# Editing an antibody Fv against a phosphopantetheine attachment site domain

The target, a phosphopantetheine attachment site domain protein from Micromonosporaceae: MTTTTRTEIEIADWLTERVAYYLETPAEGVDRSAQLSDLGFDSVYAMTLSGDIEEWLNIEIDATVAWDHPTVLALAGYLHERLTGG

The starting Fv: VH: EVQLEESGGGLVTPGGSLRLSCAASGYTYRFLLQSWVRQTPEKRLEWVAFIRHVSGYKSYPDTVKGRFTISRDDAKNTLYLQMSSLQSEDTAMYYCTRLDPTGLQYWGRGTTLTVSS VL: QAVVTQESALTTSPGETVTLTCRSSTGADLERLVVNWVQEKPDHLFTGLIGATSKRIAGVPVRFSGSLIGGKAALTITGAQTEDEAIYFCALIDHKYAVFGGGTKLTVL

Here is the predicted structure of the unmutated complex.
């Protein structure tokens, strides 16, 4: 019954879909290496994304996570590290 | 533009229960967060519940956790606050709010809860 | 728990510019929070004014503006009017919590 740890690729894919949802753009149009702020991702979206991440992964994260790890790829790497204890 | 109208407030004795409702009308295309906020008799504003629109995740401060439950009925465009184990410090005017993608916050007119012996 | 501090009271006159401030006890980086300003008028009428630090709600007069100044959030009323007499609350909102300031009573004489 235990949920397995998600891969970094799964996390990046999920983040891409959620960022695309908030920005109202196709997921294919999200540059995963671009700064989230350059994509138009502001404090309101960062706040809601942080809450969505906590709910999805069942972890506690800082409100600043999207600024500290400011691309989809960087954030996915950080979250994967958090899930693997590392 | 959205209009929010709370209802269900009243007088309750300590230990009692009550459910507040908030009907939304007017068109709102997107919102990210719905909440309940109260103003105490001391005029302090306190949030008491959040529900995030996309995930449905619910959040509460420690002062009401375990006693209050936020919920929604999307078909009726209505937000609820189920309150139990009410105490005198829960006496307040209760407002529902919505937060849109630009961070703008919309407030209802409020409904009064009085918890008194 | 963060405490959000506002001036308890300010007095201004019609036509004057007045600035209300809002700060967190923890020194939180306000650029990374959602900062809202809300006006309370009699009888318990709350109206959102500013969201996301500087965004004016539709219908709010252009004399209201929001900004960040020196680690504080600021609500500026340029050319105050007598109907601006009210209590003004700021709120700091993150992904888990909202914390309101104690409110500033603005008197316009």
């Amino acid at each position: 019954m235990t949920t397995t740890t998600r891969t970094e690729i799964e996390i990046a894919d999920w983040l891409t879909e959620r960022v695309a949802y908030y920005l109202e753009t196709p997921a294919e149009g999200v540059d995963r290496s671009a700064q989230l702020s350059d994509l138009g991702f502001d404090s309101v979206y960062a706040m809601t994304l942080s809450g969505d991440i906590e709910e999805w992964l069942n972890i506690e994260i800082d409100a600043t996570v999207a600024w500290d790890h400011p691309t989809v790829l960087a954030l996915a790497g950080y979250l994967h590290e958090r899930l693997t204890g590392g | 533009e959205v209009q929010l109208e709370e209802s269900g407030g009243g007088l309750v004795t300590p230990g009692g229960s009550l459910r507040l409702s908030c009907a939304a009308s007017g068109y709102t295309y997107r919102f990210l967060l719905q909440s309940w906020v109260r103003q105490t008799p001391e005029k302090r504003l306190e949030w008491v519940a959040f529900i995030r629109h996309v995930s449905g995740y619910k959040s509460y401060p420690d002062t009401v956790k375990g006693r209050f439950t936020i919920s929604r009925d999307d078909a009726k465009n209505t937000l609820y606050l189920q309150m139990s184990s009410l105490q005198s410090e829960d006496t307040a005017m209760y407002y529902c709010t919505r937060l849109d993608p630009t961070g703008l916050q919309y407030w209802g007119r409020g409904t009064t809860l009085t918890v008194s012996s | 728990q963060a405490v959000v501090t506002q001036e308890s009271a300010l007095t201004t006159s019609p036509g004057e510019t007045v600035t209300l401030t809002c700060r967190s006890s923890t020194g939180a980086d306000l650029e990374r929070l959602v900062v809202n300003w809300v006006q309370e008028k009699p009888d318990h009428l709350f109206t959102g004014l500013i969201g996301a630090t500087s965004k004016r709600i539709a219908g709010v007069p252009v004399r209201f503006s929001g900004s960040l100044i020196g680690g504080k959030a600021a609500l500026t009323i340029t050319g105050a009017q007598t109907e601006d007499e009210a209590i003004y609350f700021c709120a700091l909102i993150d992904h888990k919590y909202a914390v309101f300031g104690g409110g500033t009573k603005l008197t316009v004489l």

The site was mostly helical, with a largely nonpolar patch (Tyr21, Tyr22, Val44, Tyr45, Met47, Thr48, Gly51) bordered by acidic residues. H: and L: mark the antibody's heavy and light chains, each numbered sequentially, and unprefixed residues are the target's. Every structure and outcome here was computed, and nothing was measured.

## Round 1: H:proline 101 to arginine

H:Pro101, in CDR-H3, rested against Tyr45. Its replacement ranked about level with the starting baseline and was not kept. Arginine hydrogen-bonded to Tyr45 and formed a salt bridge with Glu24, but the cost of desolvating polar groups may have offset those gains.

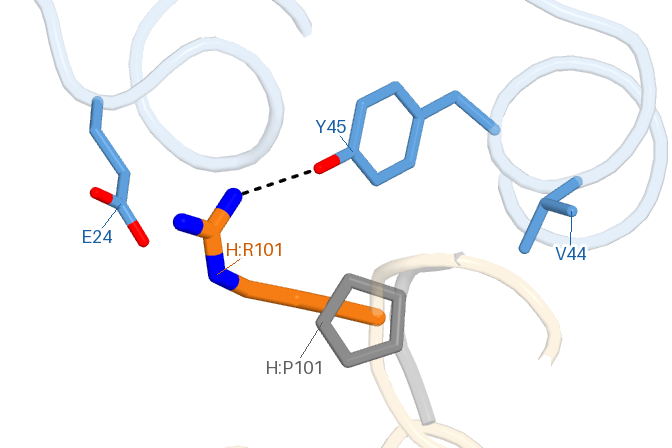
H:Pro101 to arginine near Glu24, Val44 and Tyr45, with the old side chain gray, the new one orange and target residues blue. Each close-up shows one of several predicted models, with close polar atoms joined by dashes; the text goes by what most predictions agree on, which may be fewer bonds.

## Round 2: H:histidine 53 to lysine, L:valine 34 to tyrosine

H:His53 grazed Tyr21, while L:Val34 sat against Ser43, Val44 and Met47. The pair ranked worse and was dropped. The complex could not be modelled reliably, so crowding by tyrosine is only a guess.

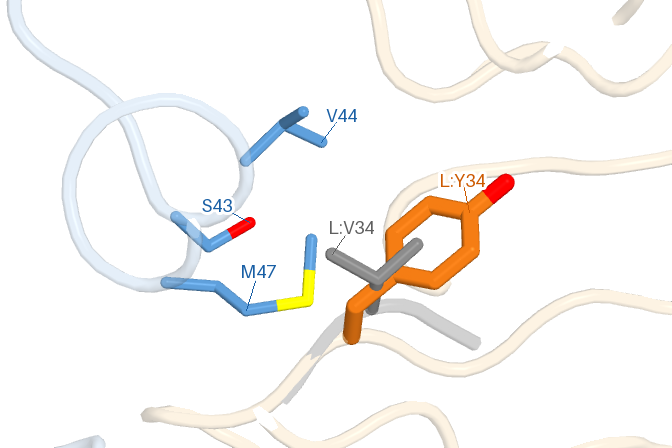
L:Val34 to tyrosine beside Ser43, Val44 and Met47.

## Round 3: L:isoleucine 93 to glutamine

L:Ile93, in CDR-L3, only brushed Met47. Glutamine ranked better and entered the baseline. It made fuller contact with Met47, probably through its longer reach. Elsewhere, L:Lys55 settled against Asp42 and H:Val54 left Arg18.

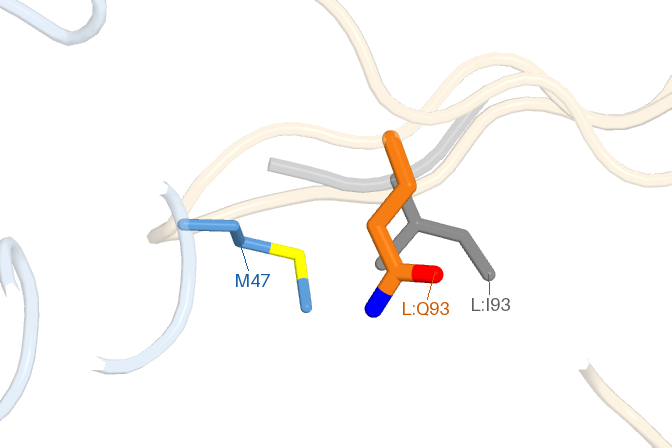
L:Ile93 to glutamine beside Met47.

## Round 4: H:tyrosine 57 to leucine

H:Tyr57, in CDR-H2, hydrogen-bonded to Glu54. With leucine the design ranked worse, so tyrosine stayed. Leucine lay against Gly51 and Glu55, and other heavy-chain residues gained contacts, but these apparently could not make up for the lost hydrogen bond.

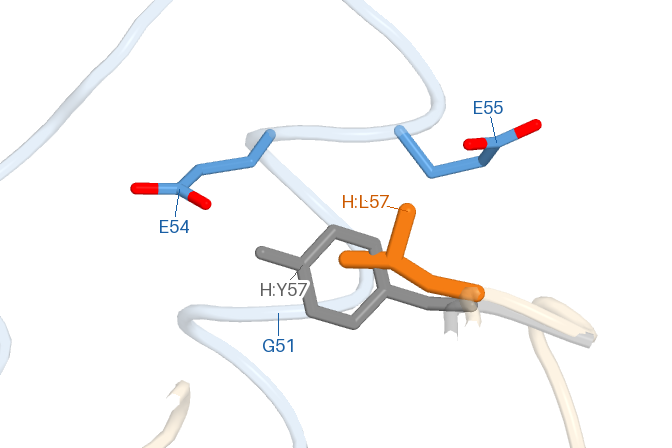
H:Tyr57 to leucine near Gly51, Glu54 and Glu55.

## Round 5: H:leucine 32 to methionine

H:Leu32, in CDR-H1, leaned on Tyr22 and Tyr45. The ranking hardly moved, and leucine remained. Methionine kept those contacts and added Val44 and Thr48, suggesting that either aliphatic side chain served this patch adequately.

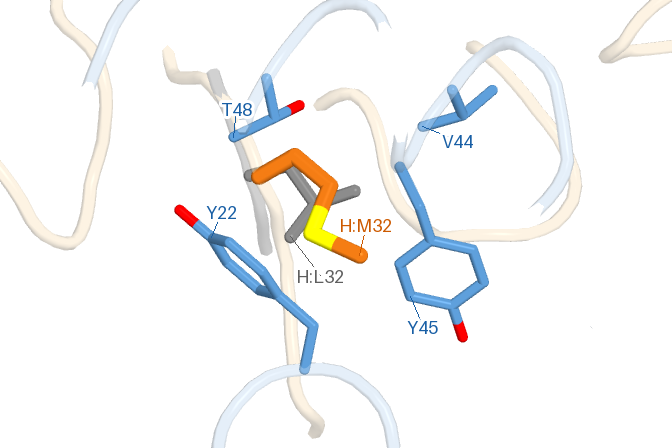
H:Leu32 to methionine among Tyr22, Val44, Tyr45 and Thr48.

## Round 6: L:arginine 32 to lysine, L:tyrosine 97 to alanine

L:Arg32 touched Thr64 and Trp67 and paired with Asp68, whereas L:Tyr97 had no consistent target contact. Together the replacements ranked better, and both were carried forward. Lysine kept arginine's partners and alanine found none. H:Leu32 gained Thr48, while L:Lys55 lost its packing with Asp42. These shifts do not clearly explain the improvement or show which replacement mattered.

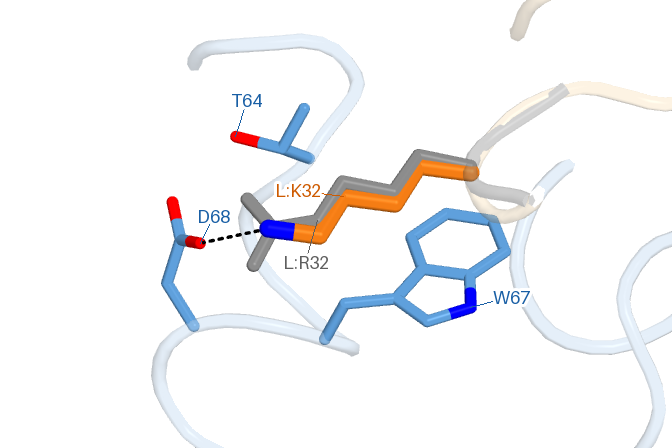
L:Arg32 to lysine near Thr64, Trp67 and Asp68.

## Round 7: H:histidine 53 to asparagine, H:serine 55 to aspartate

H:His53 skimmed Tyr21, and H:Ser55 hydrogen-bonded to Asp52. This combination ranked worse and was discarded. Asparagine made no lasting contact, aspartate put a negative charge beside Asp52, and H:Leu32 lost Thr48. Repulsion is a plausible cause, though aspartate was never tested alone.

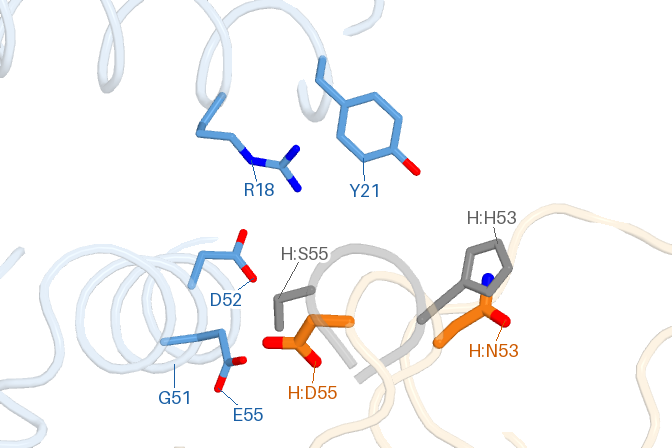
H:Ser55 to aspartate and H:His53 to asparagine near Arg18, Tyr21, Gly51, Asp52 and Glu55.

## Round 8: L:leucine 33 to phenylalanine

L:Leu33, in CDR-L1, lightly touched Ser43 and Trp67. Phenylalanine ranked far worse and was rejected. It only grazed Ser43. Across the interface, H:Leu33 gained Met47, but H:Arg30 lost its hydrogen bond to the Tyr22 backbone, and H:Leu32 and H:Arg52 both left Thr48. The bulkier ring may have shifted how the whole Fv sat.

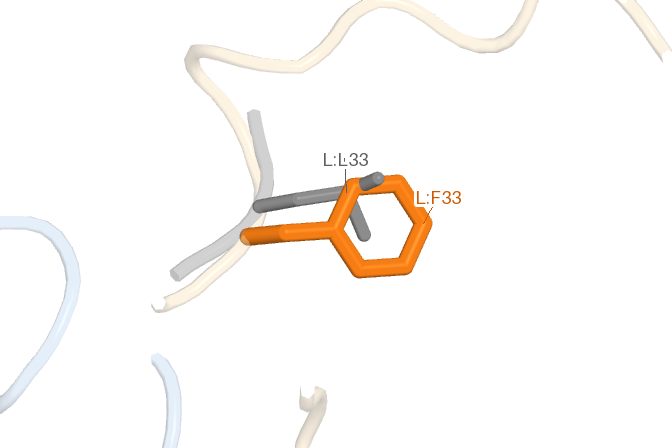
L:Leu33 to phenylalanine, with no target residue close enough to draw.

## Round 9: H:leucine 32 to phenylalanine, H:leucine 33 to methionine

H:Leu32 contacted Tyr22, Tyr45 and Thr48, while H:Leu33 just reached Met47. The result ranked far worse, leaving the baseline intact. No dependable binding geometry emerged. A rigid ring might not fit where flexible methionine had, but the neighboring replacement could equally be responsible.

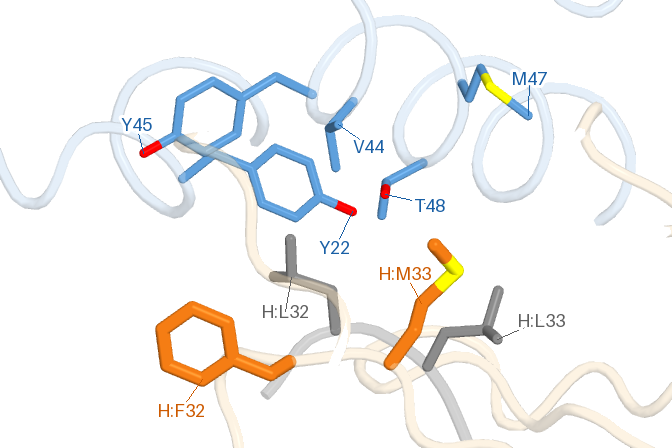
H:Leu32 to phenylalanine and H:Leu33 to methionine near Tyr22, Val44, Tyr45, Met47 and Thr48.

## Round 10: H:arginine 52 to histidine

H:Arg52, in CDR-H2, lay across Met47, Thr48 and Gly51. Histidine ranked far better and became part of the baseline. It touched only Thr48, while H:Val54 gained Tyr22, H:Tyr57 packed closer to Glu54, and L:His95 lost a hydrogen bond to the Ile61 backbone. Arginine had formed no salt bridge, so removing an unpaired charge from this uncharged surface probably helped.

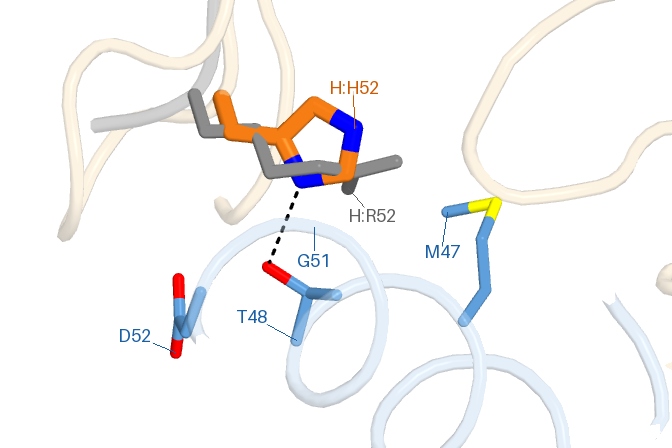
H:Arg52 to histidine near Met47, Thr48, Gly51 and Asp52.

## Round 11: H:arginine 30 to tyrosine

H:Arg30, in CDR-H1, formed a salt bridge with Glu24 and hydrogen-bonded to the backbones of Tyr21 and Tyr22. Tyrosine ranked about the same and was not adopted. It traded those bonds for contact with Tyr21, hinting that they were dispensable.

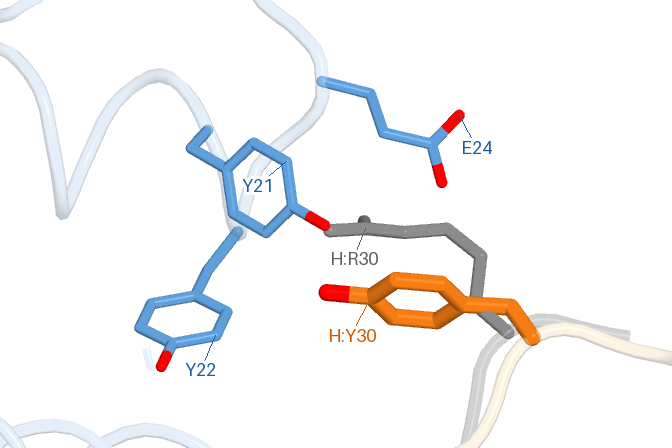
H:Arg30 to tyrosine near Tyr21, Tyr22 and Glu24.

## Round 12: H:histidine 52 to methionine

H:His52 touched just Thr48. Methionine ranked better and took its place in the baseline. It covered Met47, Thr48 and Gly51, likely benefiting from arginine-like reach without the charge. L:Leu33 gained a backbone hydrogen bond to Ser43 and L:His95 met Ile61, although L:Lys32 lost its salt bridge with Asp68.

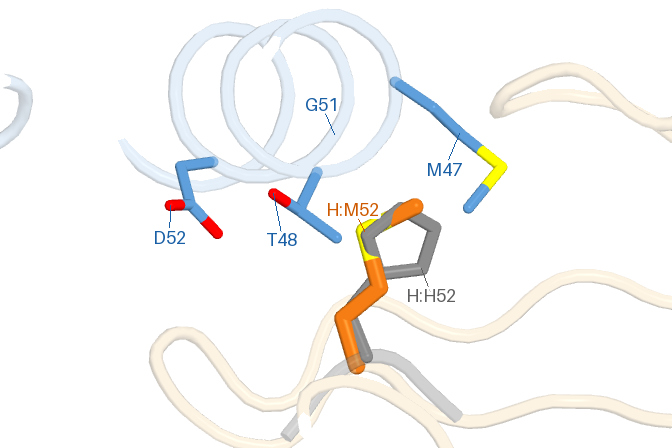
H:His52 to methionine near Met47, Thr48, Gly51 and Asp52.

## Round 13: H:threonine 102 to alanine

H:Thr102, in CDR-H3, made slight contact with Val44. The ranking was essentially unchanged, so threonine stayed. Alanine was similarly peripheral, which may explain the indifference, even though L:His95 regained its hydrogen bond to the Ile61 backbone.

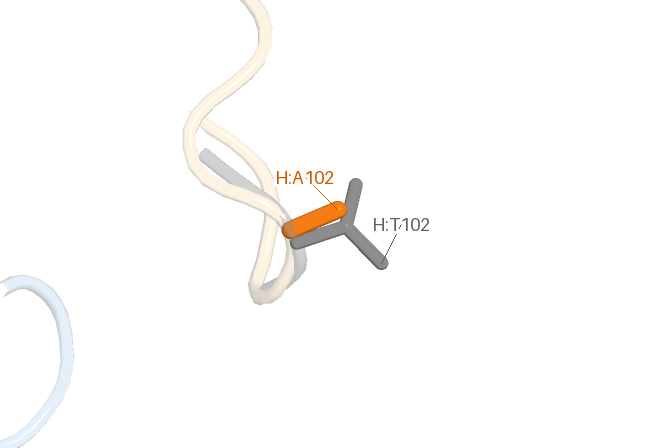
H:Thr102 to alanine, with no target residue near enough to show.

## Round 14: H:arginine 30 to isoleucine

H:Arg30 now bonded to Glu24 and the Tyr21 backbone. Isoleucine ranked level with the baseline and was set aside. It merely brushed Glu24. The light chain gained bonds to Trp67 and Asp68 and lost the one to Ser43. As with tyrosine, arginine's bonds seemed replaceable.

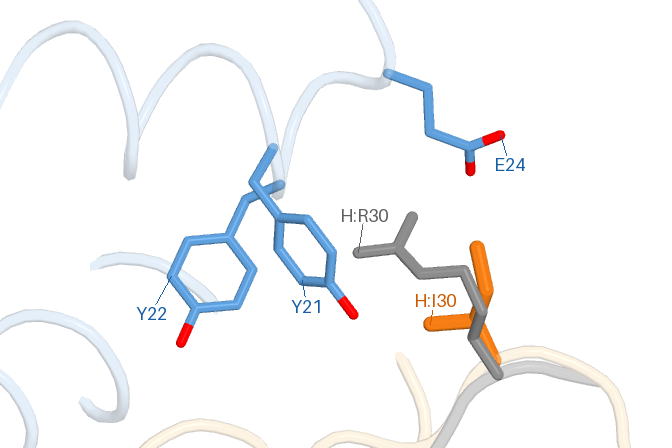
H:Arg30 to isoleucine near Tyr21, Tyr22 and Glu24.

## Round 15: L:histidine 95 to threonine

L:His95, in CDR-L3, nestled among Met47, Ser50, Gly51, Ile61 and Ala63 and hydrogen-bonded to Glu54. The replacement ranked worse, and histidine was retained. Threonine kept Ser50 and Ala63 and bonded to the Met47 backbone, but both this position and H:Tyr57 lost their bonds to Glu54. It was probably too short to fill the space.

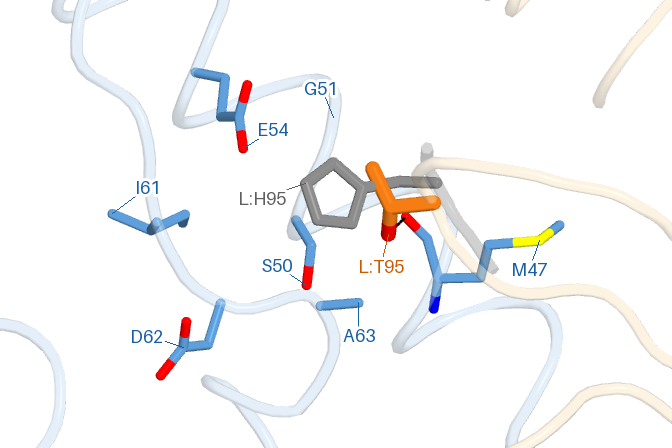
L:His95 to threonine among Met47, Ser50, Gly51, Glu54, Ile61, Asp62 and Ala63.

## Round 16: H:arginine 30 to lysine, L:glutamine 93 to aspartate

H:Arg30 engaged Glu24 and the Tyr21 backbone, and L:Gln93 pressed against Met47. The pair ranked worse and was not kept. Lysine preserved arginine's bonds, while aspartate scarcely reached Met47 and L:Leu33 lost its bond to Ser43. Given the tolerance at H:30, the short, charged aspartate is the likelier cause, though it was not isolated.

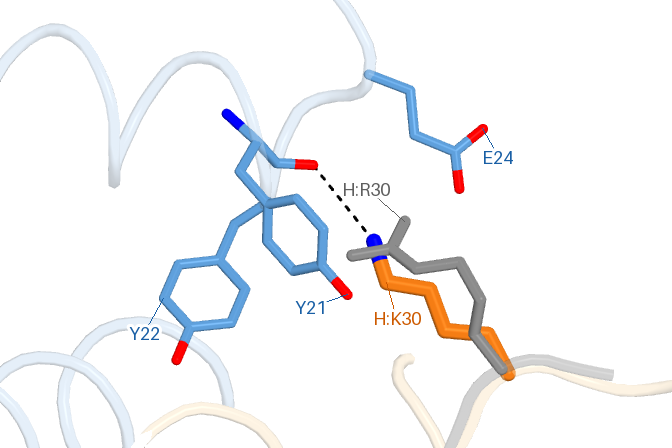
H:Arg30 to lysine near Tyr21, Tyr22 and Glu24.

## The final design

The best design came from round 12: VH: EVQLEESGGGLVTPGGSLRLSCAASGYTYRFLLQSWVRQTPEKRLEWVAFIMHVSGYKSYPDTVKGRFTISRDDAKNTLYLQMSSLQSEDTAMYYCTRLDPTGLQYWGRGTTLTVSS VL: QAVVTQESALTTSPGETVTLTCRSSTGADLEKLVVNWVQEKPDHLFTGLIGATSKRIAGVPVRFSGSLIGGKAALTITGAQTEDEAIYFCALQDHKAAVFGGGTKLTVL

It carried H:Met52, L:Lys32, L:Gln93 and L:Ala97, ranked far better than the start, and had a confidently predicted interface.

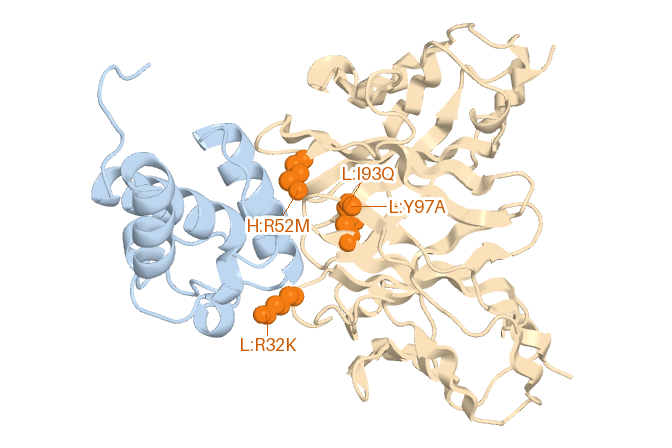
The final complex, with the target pale blue, the binder pale orange and changed side chains as orange spheres.

## What this target wants

The predictions favor uncharged side chains over Met47, Thr48 and Gly51, particularly methionine at H:52 and glutamine at L:93. Leucine or methionine at H:32 suited Tyr22 and Tyr45, and L:Val34 covered Ser43, Val44 and Met47. Around Glu54, they favor rings that can hydrogen-bond, namely H:Tyr57 and L:His95. H:Ser55 supplied a neutral partner for Asp52, while H:30, H:101 and H:102 tolerated the single replacements tried.

The predictions argue against arginine at H:52, phenylalanine at L:33, and smaller side chains that lose the bonds to Glu54. More tentatively, since these came only in pairs, they discourage aspartate at H:55 or L:93 and aromatic bulk at H:32 or L:34.